# Designing a nanobody against a bacterial XRE family transcriptional regulator

Target sequence: MKLYGYRGKSNISGLRIRQARVKRKFSQEDLAKKLQLIGLDITQKTISNIENGNRIVPDYELQFYAKVLQVGILWLLGMTDDKS

Starting nanobody (VHH): QVKLEESGGGSVQTGGSLRLTCAASGRTDSILAMGWFRQAPGKEREFVSGISWDGGTTGYADSVKGRFTISRDNAKNTVDLQMNSLKPEDTAIYYCAALMSVDGDGHNRLAVYWGQGTQVTVSS

The predicted pose of the binder on its target:
Amino acid sequence: MKLYGYRGKSNISGLRIRQARVKRKFSQEDLAKKLQLIGLDITQKTISNIENGNRIVPDYELQFYAKVLQVGILWLLGMTDDKS
Amino acid sequence: QVKLEESGGGSVQTGGSLRLTCAASGRTDSILAMGWFRQAPGKEREFVSGISWDGGTTGYADSVKGRFTISRDNAKNTVDLQMNSLKPEDTAIYYCAALMSVDGDGHNRLAVYWGQGTQVTVSS
Repeated sequence: MKLYGYRGKSNISGLRIRQARVKRKFSQEDLAKKLQLIGLDITQKTISNIENGNRIVPDYELQFYAKVLQVGILWLLGMTDDKS
Repeated sequence: QVKLEESGGGSVQTGGSLRLTCAASGRTDSILAMGWFRQAPGKEREFVSGISWDGGTTGYADSVKGRFTISRDNAKNTVDLQMNSLKPEDTAIYYCAALMSVDGDGHNRLAVYWGQGTQVTVSS
């Protein structure tokens, strides 16, 4: 079942996850491998769905994205323009 | 300049067990996580298991959950993969991988380094 949680999107963090990934020049597959190694078993396809707003991002996943992409969780959520 | 050396591969029958070890040497002070990927003939390299270096958070591919266990020894810079209840589908070259933080001086980038691989063969 696909849930629309906010303005027809399943997440609010996917856009900034994509922005941070592209800035670091990671492919989606590169990001998946890094996340897998630190304990989040996630595929390139799931990352694509997250970045497009089509997959829910549970709160416990945010710490993994923040760590690998080296950005703050508040920035991922769009609550600040400060990436720290 | 991290060097990863896998050991413990070999041949076993279905239902058997093997233990893989990966030892990191060289620049090991920046290891963030280590783990295992595998590649069967004609297939893409796939994730098997990983463990973070600071909190010991483990991850497993669905195909190995309940059968494989990853553990680490930070003092020796090793990671072990205990493989139980092996199946012919587990036959592959197993590659150690290390997630490293490289470059000091306040500029960090993350890179994955690979071992040369060790063969695991599971026969009927």

The site on this XRE family regulator was mostly helical, with hydrophobic L37, I38, F64 and V68 among charged residues such as R24, K33, K34, D41 and K67. The nanobody met it with its CDRs and framework. Both chains are numbered sequentially, without an antibody numbering scheme. All structures and binding effects here were predicted by computation, not measured in experiments.

## The L37 helix and its surroundings

The first design carried V112I in CDR3, where the valine rested on target L37. The mutation was predicted to be beneficial, and this design became the current lead. Isoleucine kept L37 and also reached K33 and K34, probably because its extra carbon could cover the hydrocarbon stems of those lysines.

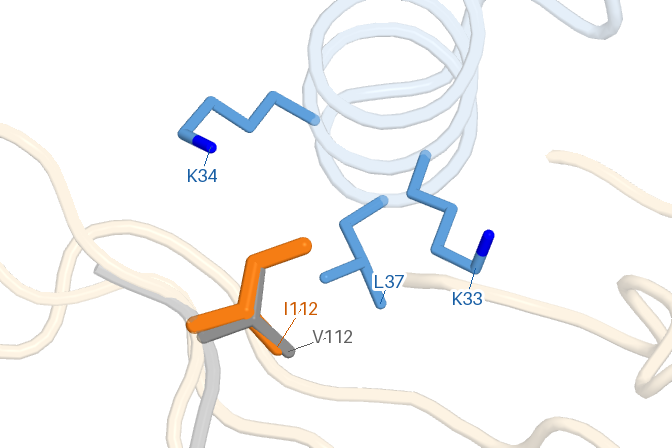
V112I beside target K33, K34 and L37, with the old side chain gray, the new one orange and target residues blue. These views use one predicted model apiece and draw its polar contacts as dashes; only those that persist from model to model count as bonds in the text.

A33P in CDR1 was paired with N108F in CDR3. The alanine had packed against target L37 and I38, while the asparagine's backbone hydrogen-bonded to target R24. Predicted binding was sharply reduced, and no reliable complex emerged. Proline may have distorted CDR1, or phenylalanine may have suited its polar surroundings poorly.

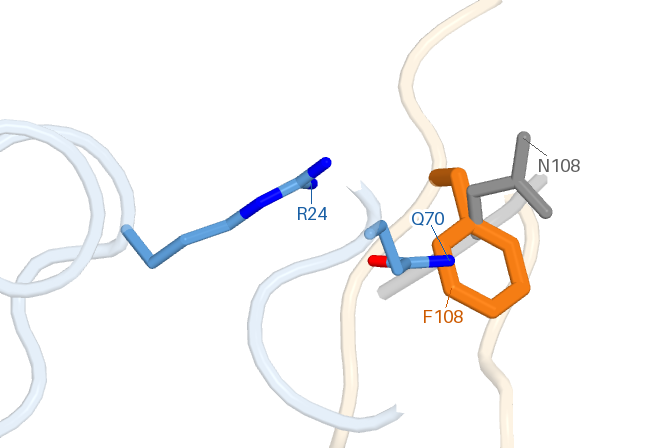
N108F overlaid on the earlier design's pose, with target R24 and Q70.

T57F replaced a CDR2 threonine that only grazed target I38 and G39. It was expected to reduce affinity. The new ring lay against target F64, normally a favorable pairing, so the contacts did not explain the loss.

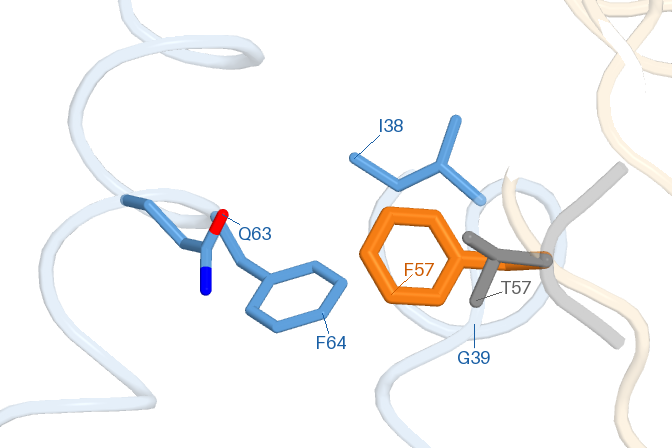
T57F with target I38, G39, Q63 and F64.

## The V68 edge and the adjoining core

T57F was next combined with L110M, replacing both that lightly engaged threonine and a CDR3 leucine that sat on target V68. The pair was predicted to be deleterious. F57 now packed on target I38 and G39, while M110 spanned K34, V68 and Q70. The phenylalanine was the likelier cause, given its result alone.

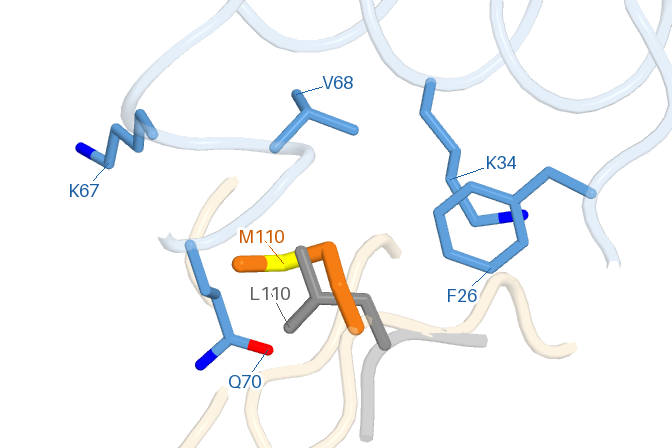
L110M with target F26, K34, K67, V68 and Q70.

Another design joined L110M to N108G, changing the nanobody's contact with V68 and its hydrogen-bonding partner for R24. Predicted binding was essentially unchanged. M110 again reached target K34, V68 and Q70, but G108 merely brushed R24. That hydrogen bond was apparently dispensable here.

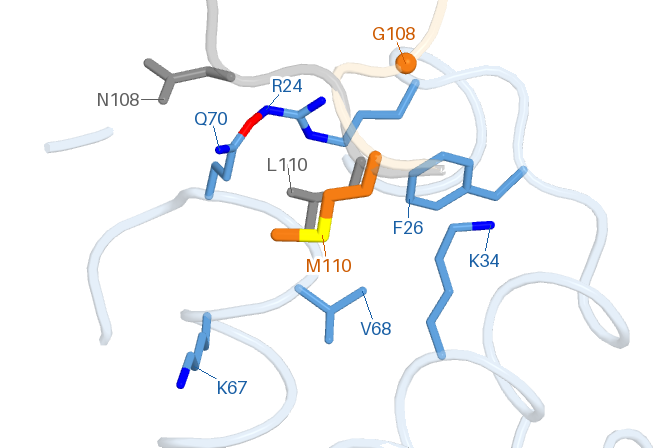
L110M and N108G with target R24, F26, K34, K67, V68 and Q70.

S52G and L99R altered a CDR2 serine in faint contact with target L37 and I38 and a CDR3 leucine lying along target K34. Together they were predicted to be strongly deleterious, leaving the binding mode uncertain. A positive arginine beside the target's lysines could have been repelled, although the glycine might also have loosened CDR2.

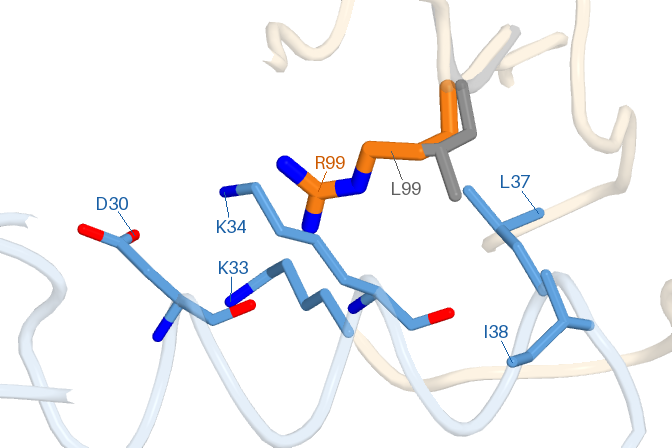
L99R placed on the earlier design's pose, near target D30, K33, K34, L37 and I38.

A33L, M34I and S52I came as a set. Nanobody A33 had packed on target L37 and I38, M34 had skimmed L37, and S52 had skimmed both. The set was expected to reduce affinity greatly, and it yielded no dependable pose. Crowding against the helix was plausible, but no single mutation could be blamed.

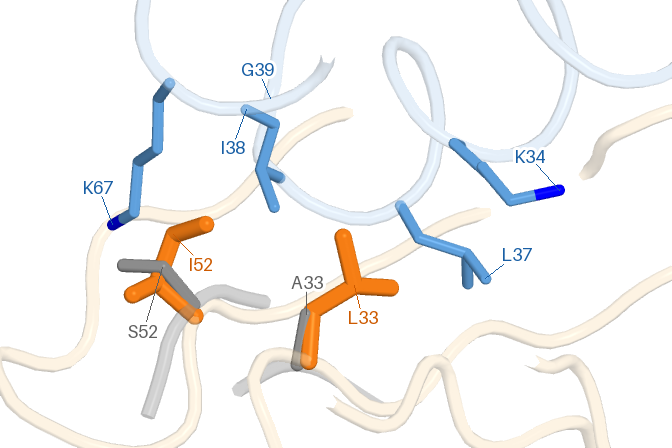
A33L and S52I superposed on the earlier design's pose, with target K34, L37, I38, G39 and K67.

On its own, L110M, at the leucine touching target V68, was predicted to be neutral. Methionine added K34 and Q70, and nanobody S52 settled against target I38. This edge position seemed to accept either hydrophobic side chain.

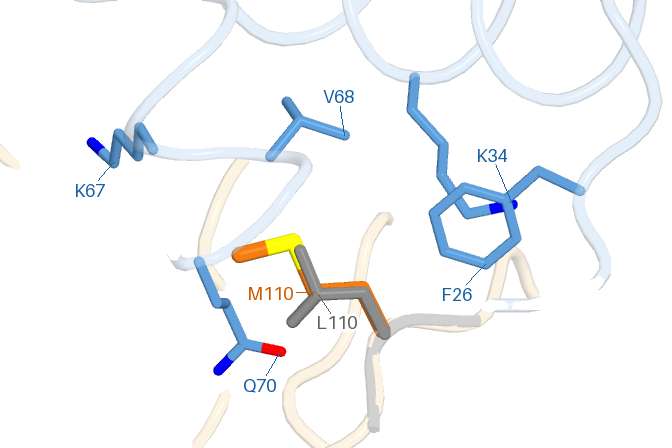
L110M alone, among target F26, K34, K67, V68 and Q70.

L110M then accompanied A33G, which removed the methyl group facing target L37 and I38 as well as replacing the leucine on V68. Predicted binding improved, and the design became the current lead with both mutations.

G33 made little contact, and M110 lay on target K34 and Q70. The backbone hydrogen bond to target L37 passed from nanobody I51 to M34, while S52 packed on target I38 and T57 on G39. Since L110M alone had been neutral, glycine probably made the difference, perhaps by letting the CDR1 backbone approach the helix.

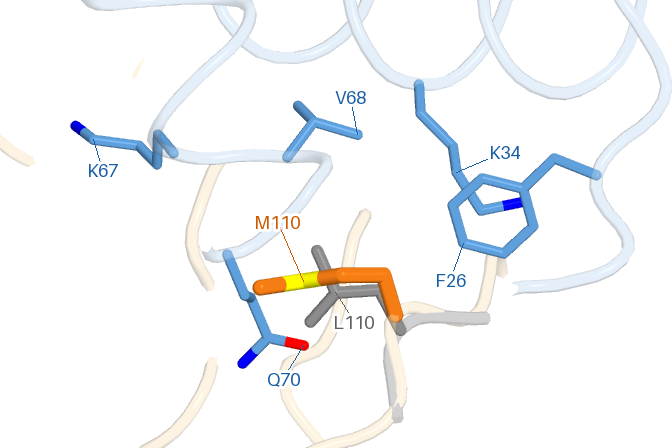
L110M in the design carrying A33G, with target F26, K34, K67, V68 and Q70.

## The lysine-rich rim and the loops facing it

I112L rearranged the side chain that covered target K33, K34 and L37. This was predicted to be deleterious. Leucine held both lysines but let go of L37, and nanobody N108 lost its backbone bond to target R24. Branching close to the backbone, as in valine and isoleucine, may have fitted better.

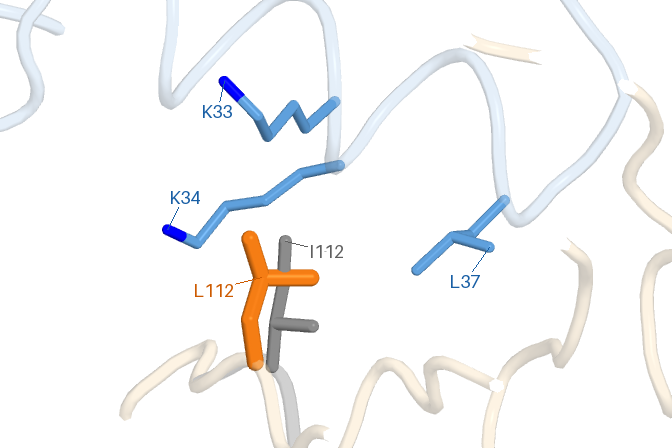
I112L beside target K33, K34 and L37.

S52D put a negative charge in place of the serine on target I38. Predicted binding stayed about the same. Aspartate retained I38 and formed a salt bridge with target K67, against which nanobody L32 now packed, but T57 lost a contact with target F64. The cost of stripping water from the charges may have offset the bridge.

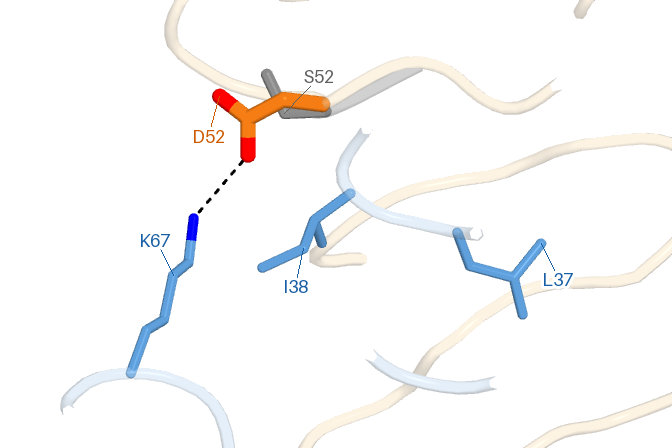
S52D with target L37, I38 and K67.

One design combined G50D and T58I in CDR2 with A97G in CDR3. G50 had lightly touched target Q36, L37 and G39, T58 had grazed G39, and A97 had packed on L37. The combination was expected to reduce affinity severely, and no credible complex was obtained. Burying a charge and removing a methyl group from L37 were both possible causes.

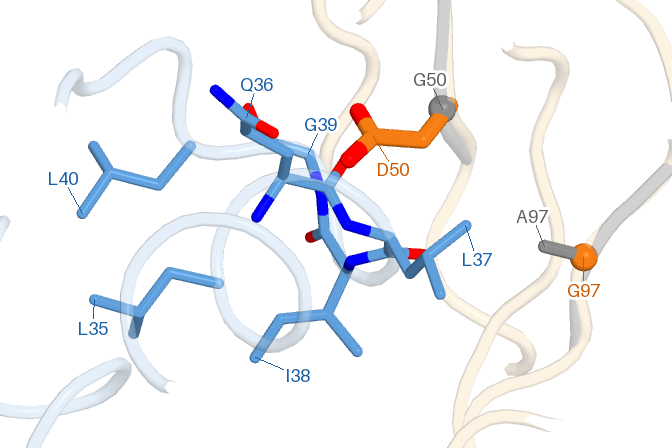
G50D and A97G mapped onto the earlier design's pose, along target L35, Q36, L37, I38, G39 and L40.

With I112Y, an aromatic ring replaced the isoleucine on target K33, K34 and L37. Predicted binding was reduced. Tyrosine kept those partners and hydrogen-bonded to target D30, while nanobody M110 regained V68 and T57 left G39. The contacts offered no clear explanation, though the larger ring may have shifted the fit.

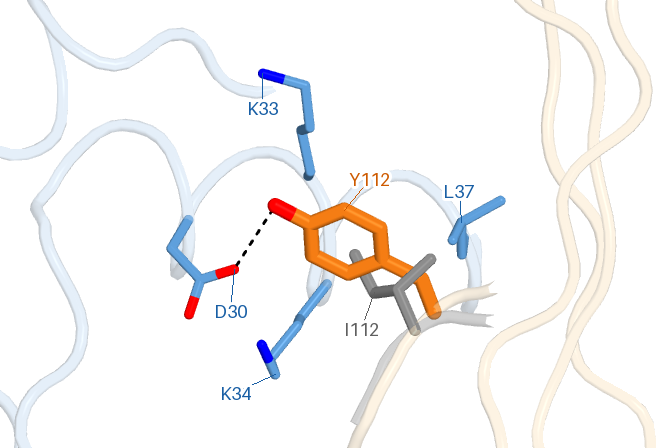
I112Y with target D30, K33, K34 and L37.

L32Q, T57F and R109T changed one residue in each CDR. L32 had just reached target I38, T57 had packed on G39 and F64, and R109 had no lasting target contact. This design was expected to enhance affinity and became the current lead, keeping all three mutations.

Q32 packed against and hydrogen-bonded to target K67, F57 lay on Q63 and F64, and T109 brushed R24, F26 and Q70. Nanobody N108 gained a hydrogen bond to Q70, while M110 regained V68 and traded packing on K34 for a backbone hydrogen bond. A polar partner for K67 and less positive charge near R24 could both have helped. No mutation could be credited individually, especially as T57F had been unfavorable earlier.

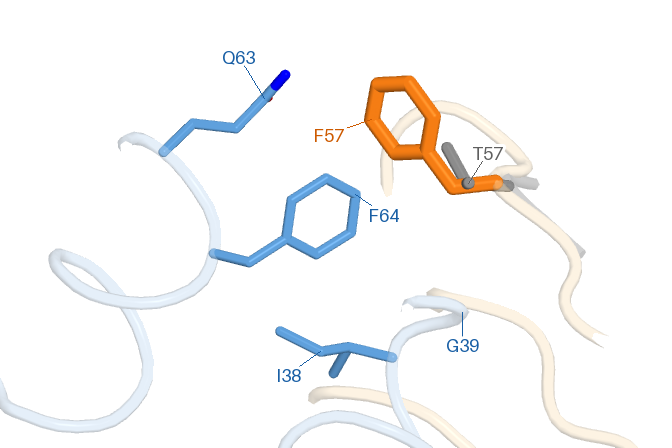
T57F in the triple mutant, with target I38, G39, Q63 and F64.

G33L, L99A and I112L were applied together. The glycine had barely met target L37 and I38, L99 had packed on K34 and L37, and I112 on K33, K34 and L37. They were predicted to be highly deleterious, with no trustworthy pose. I112L had already been unfavorable alone, and crowding at position 33 or a cavity at 99 may have added to the damage.

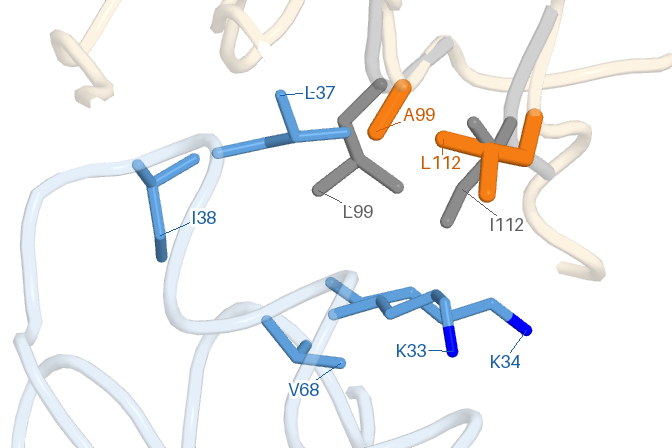
I112L and L99A laid over the earlier design's pose, with target K33, K34, L37, I38 and V68.

A98Y enlarged a CDR3 alanine that scarcely touched target L37. Predicted binding was drastically reduced, and the complex could not be placed reliably. With so little target contact there, the tyrosine more likely disrupted the nanobody's own packing at the base of CDR3.

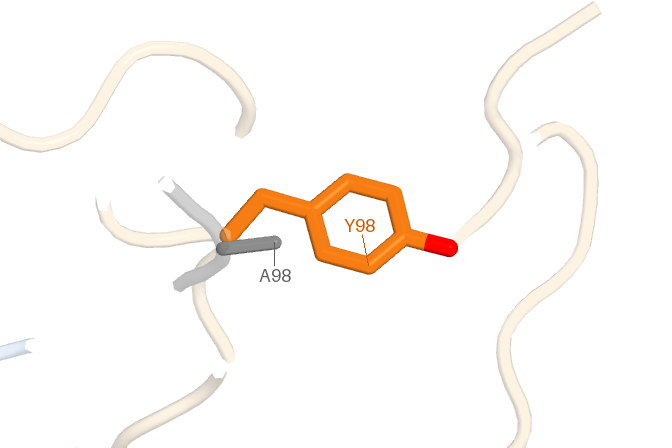
A98Y set on the earlier design's pose, with no target residue close enough to be drawn.

## The assembled interface

The best design carried L32Q, A33G, T57F, R109T, L110M and V112I. Its predicted binding was greatly improved over the start, and its interface was modelled with confidence.

Final sequence: QVKLEESGGGSVQTGGSLRLTCAASGRTDSIQGMGWFRQAPGKEREFVSGISWDGGFTGYADSVKGRFTISRDNAKNTVDLQMNSLKPEDTAIYYCAALMSVDGDGHNTMAIYWGQGTQVTVSS

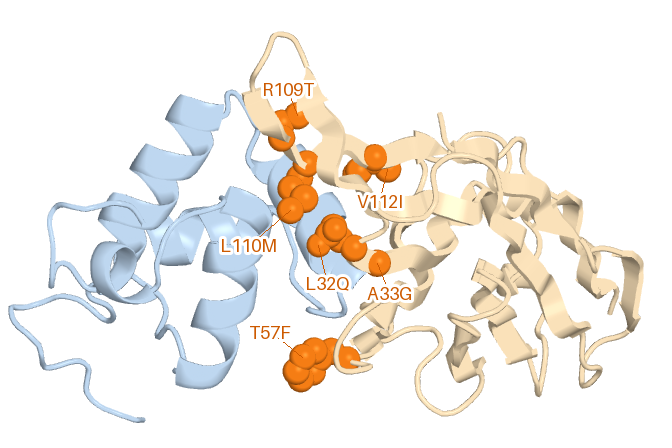
The whole final complex, with the target pale blue, the nanobody pale orange and side chains that differ from the start as orange spheres.

The predictions favored a snug hydrophobic cover for target L37 and the stems of K33 and K34, supplied by nanobody F37, A97, L99 and I112. Isoleucine was the best residue tried at 112. Small residues appeared to suit 33 and 98, with G33 accompanying a backbone hydrogen bond from M34 to target L37.

Around that core, the favored design offered Q32 to target K67, F57 to Q63 and F64, and N108 to R24 and Q70, although the value of F57 depended on context. Position 110 accepted leucine or methionine, and 52 accepted serine or aspartate.

The predictions argued against leucine or tyrosine at 112 and tyrosine at 98. On the weaker evidence of combined mutations, they also disfavored proline or leucine at 33, aspartate at 50, and arginine or alanine at 99.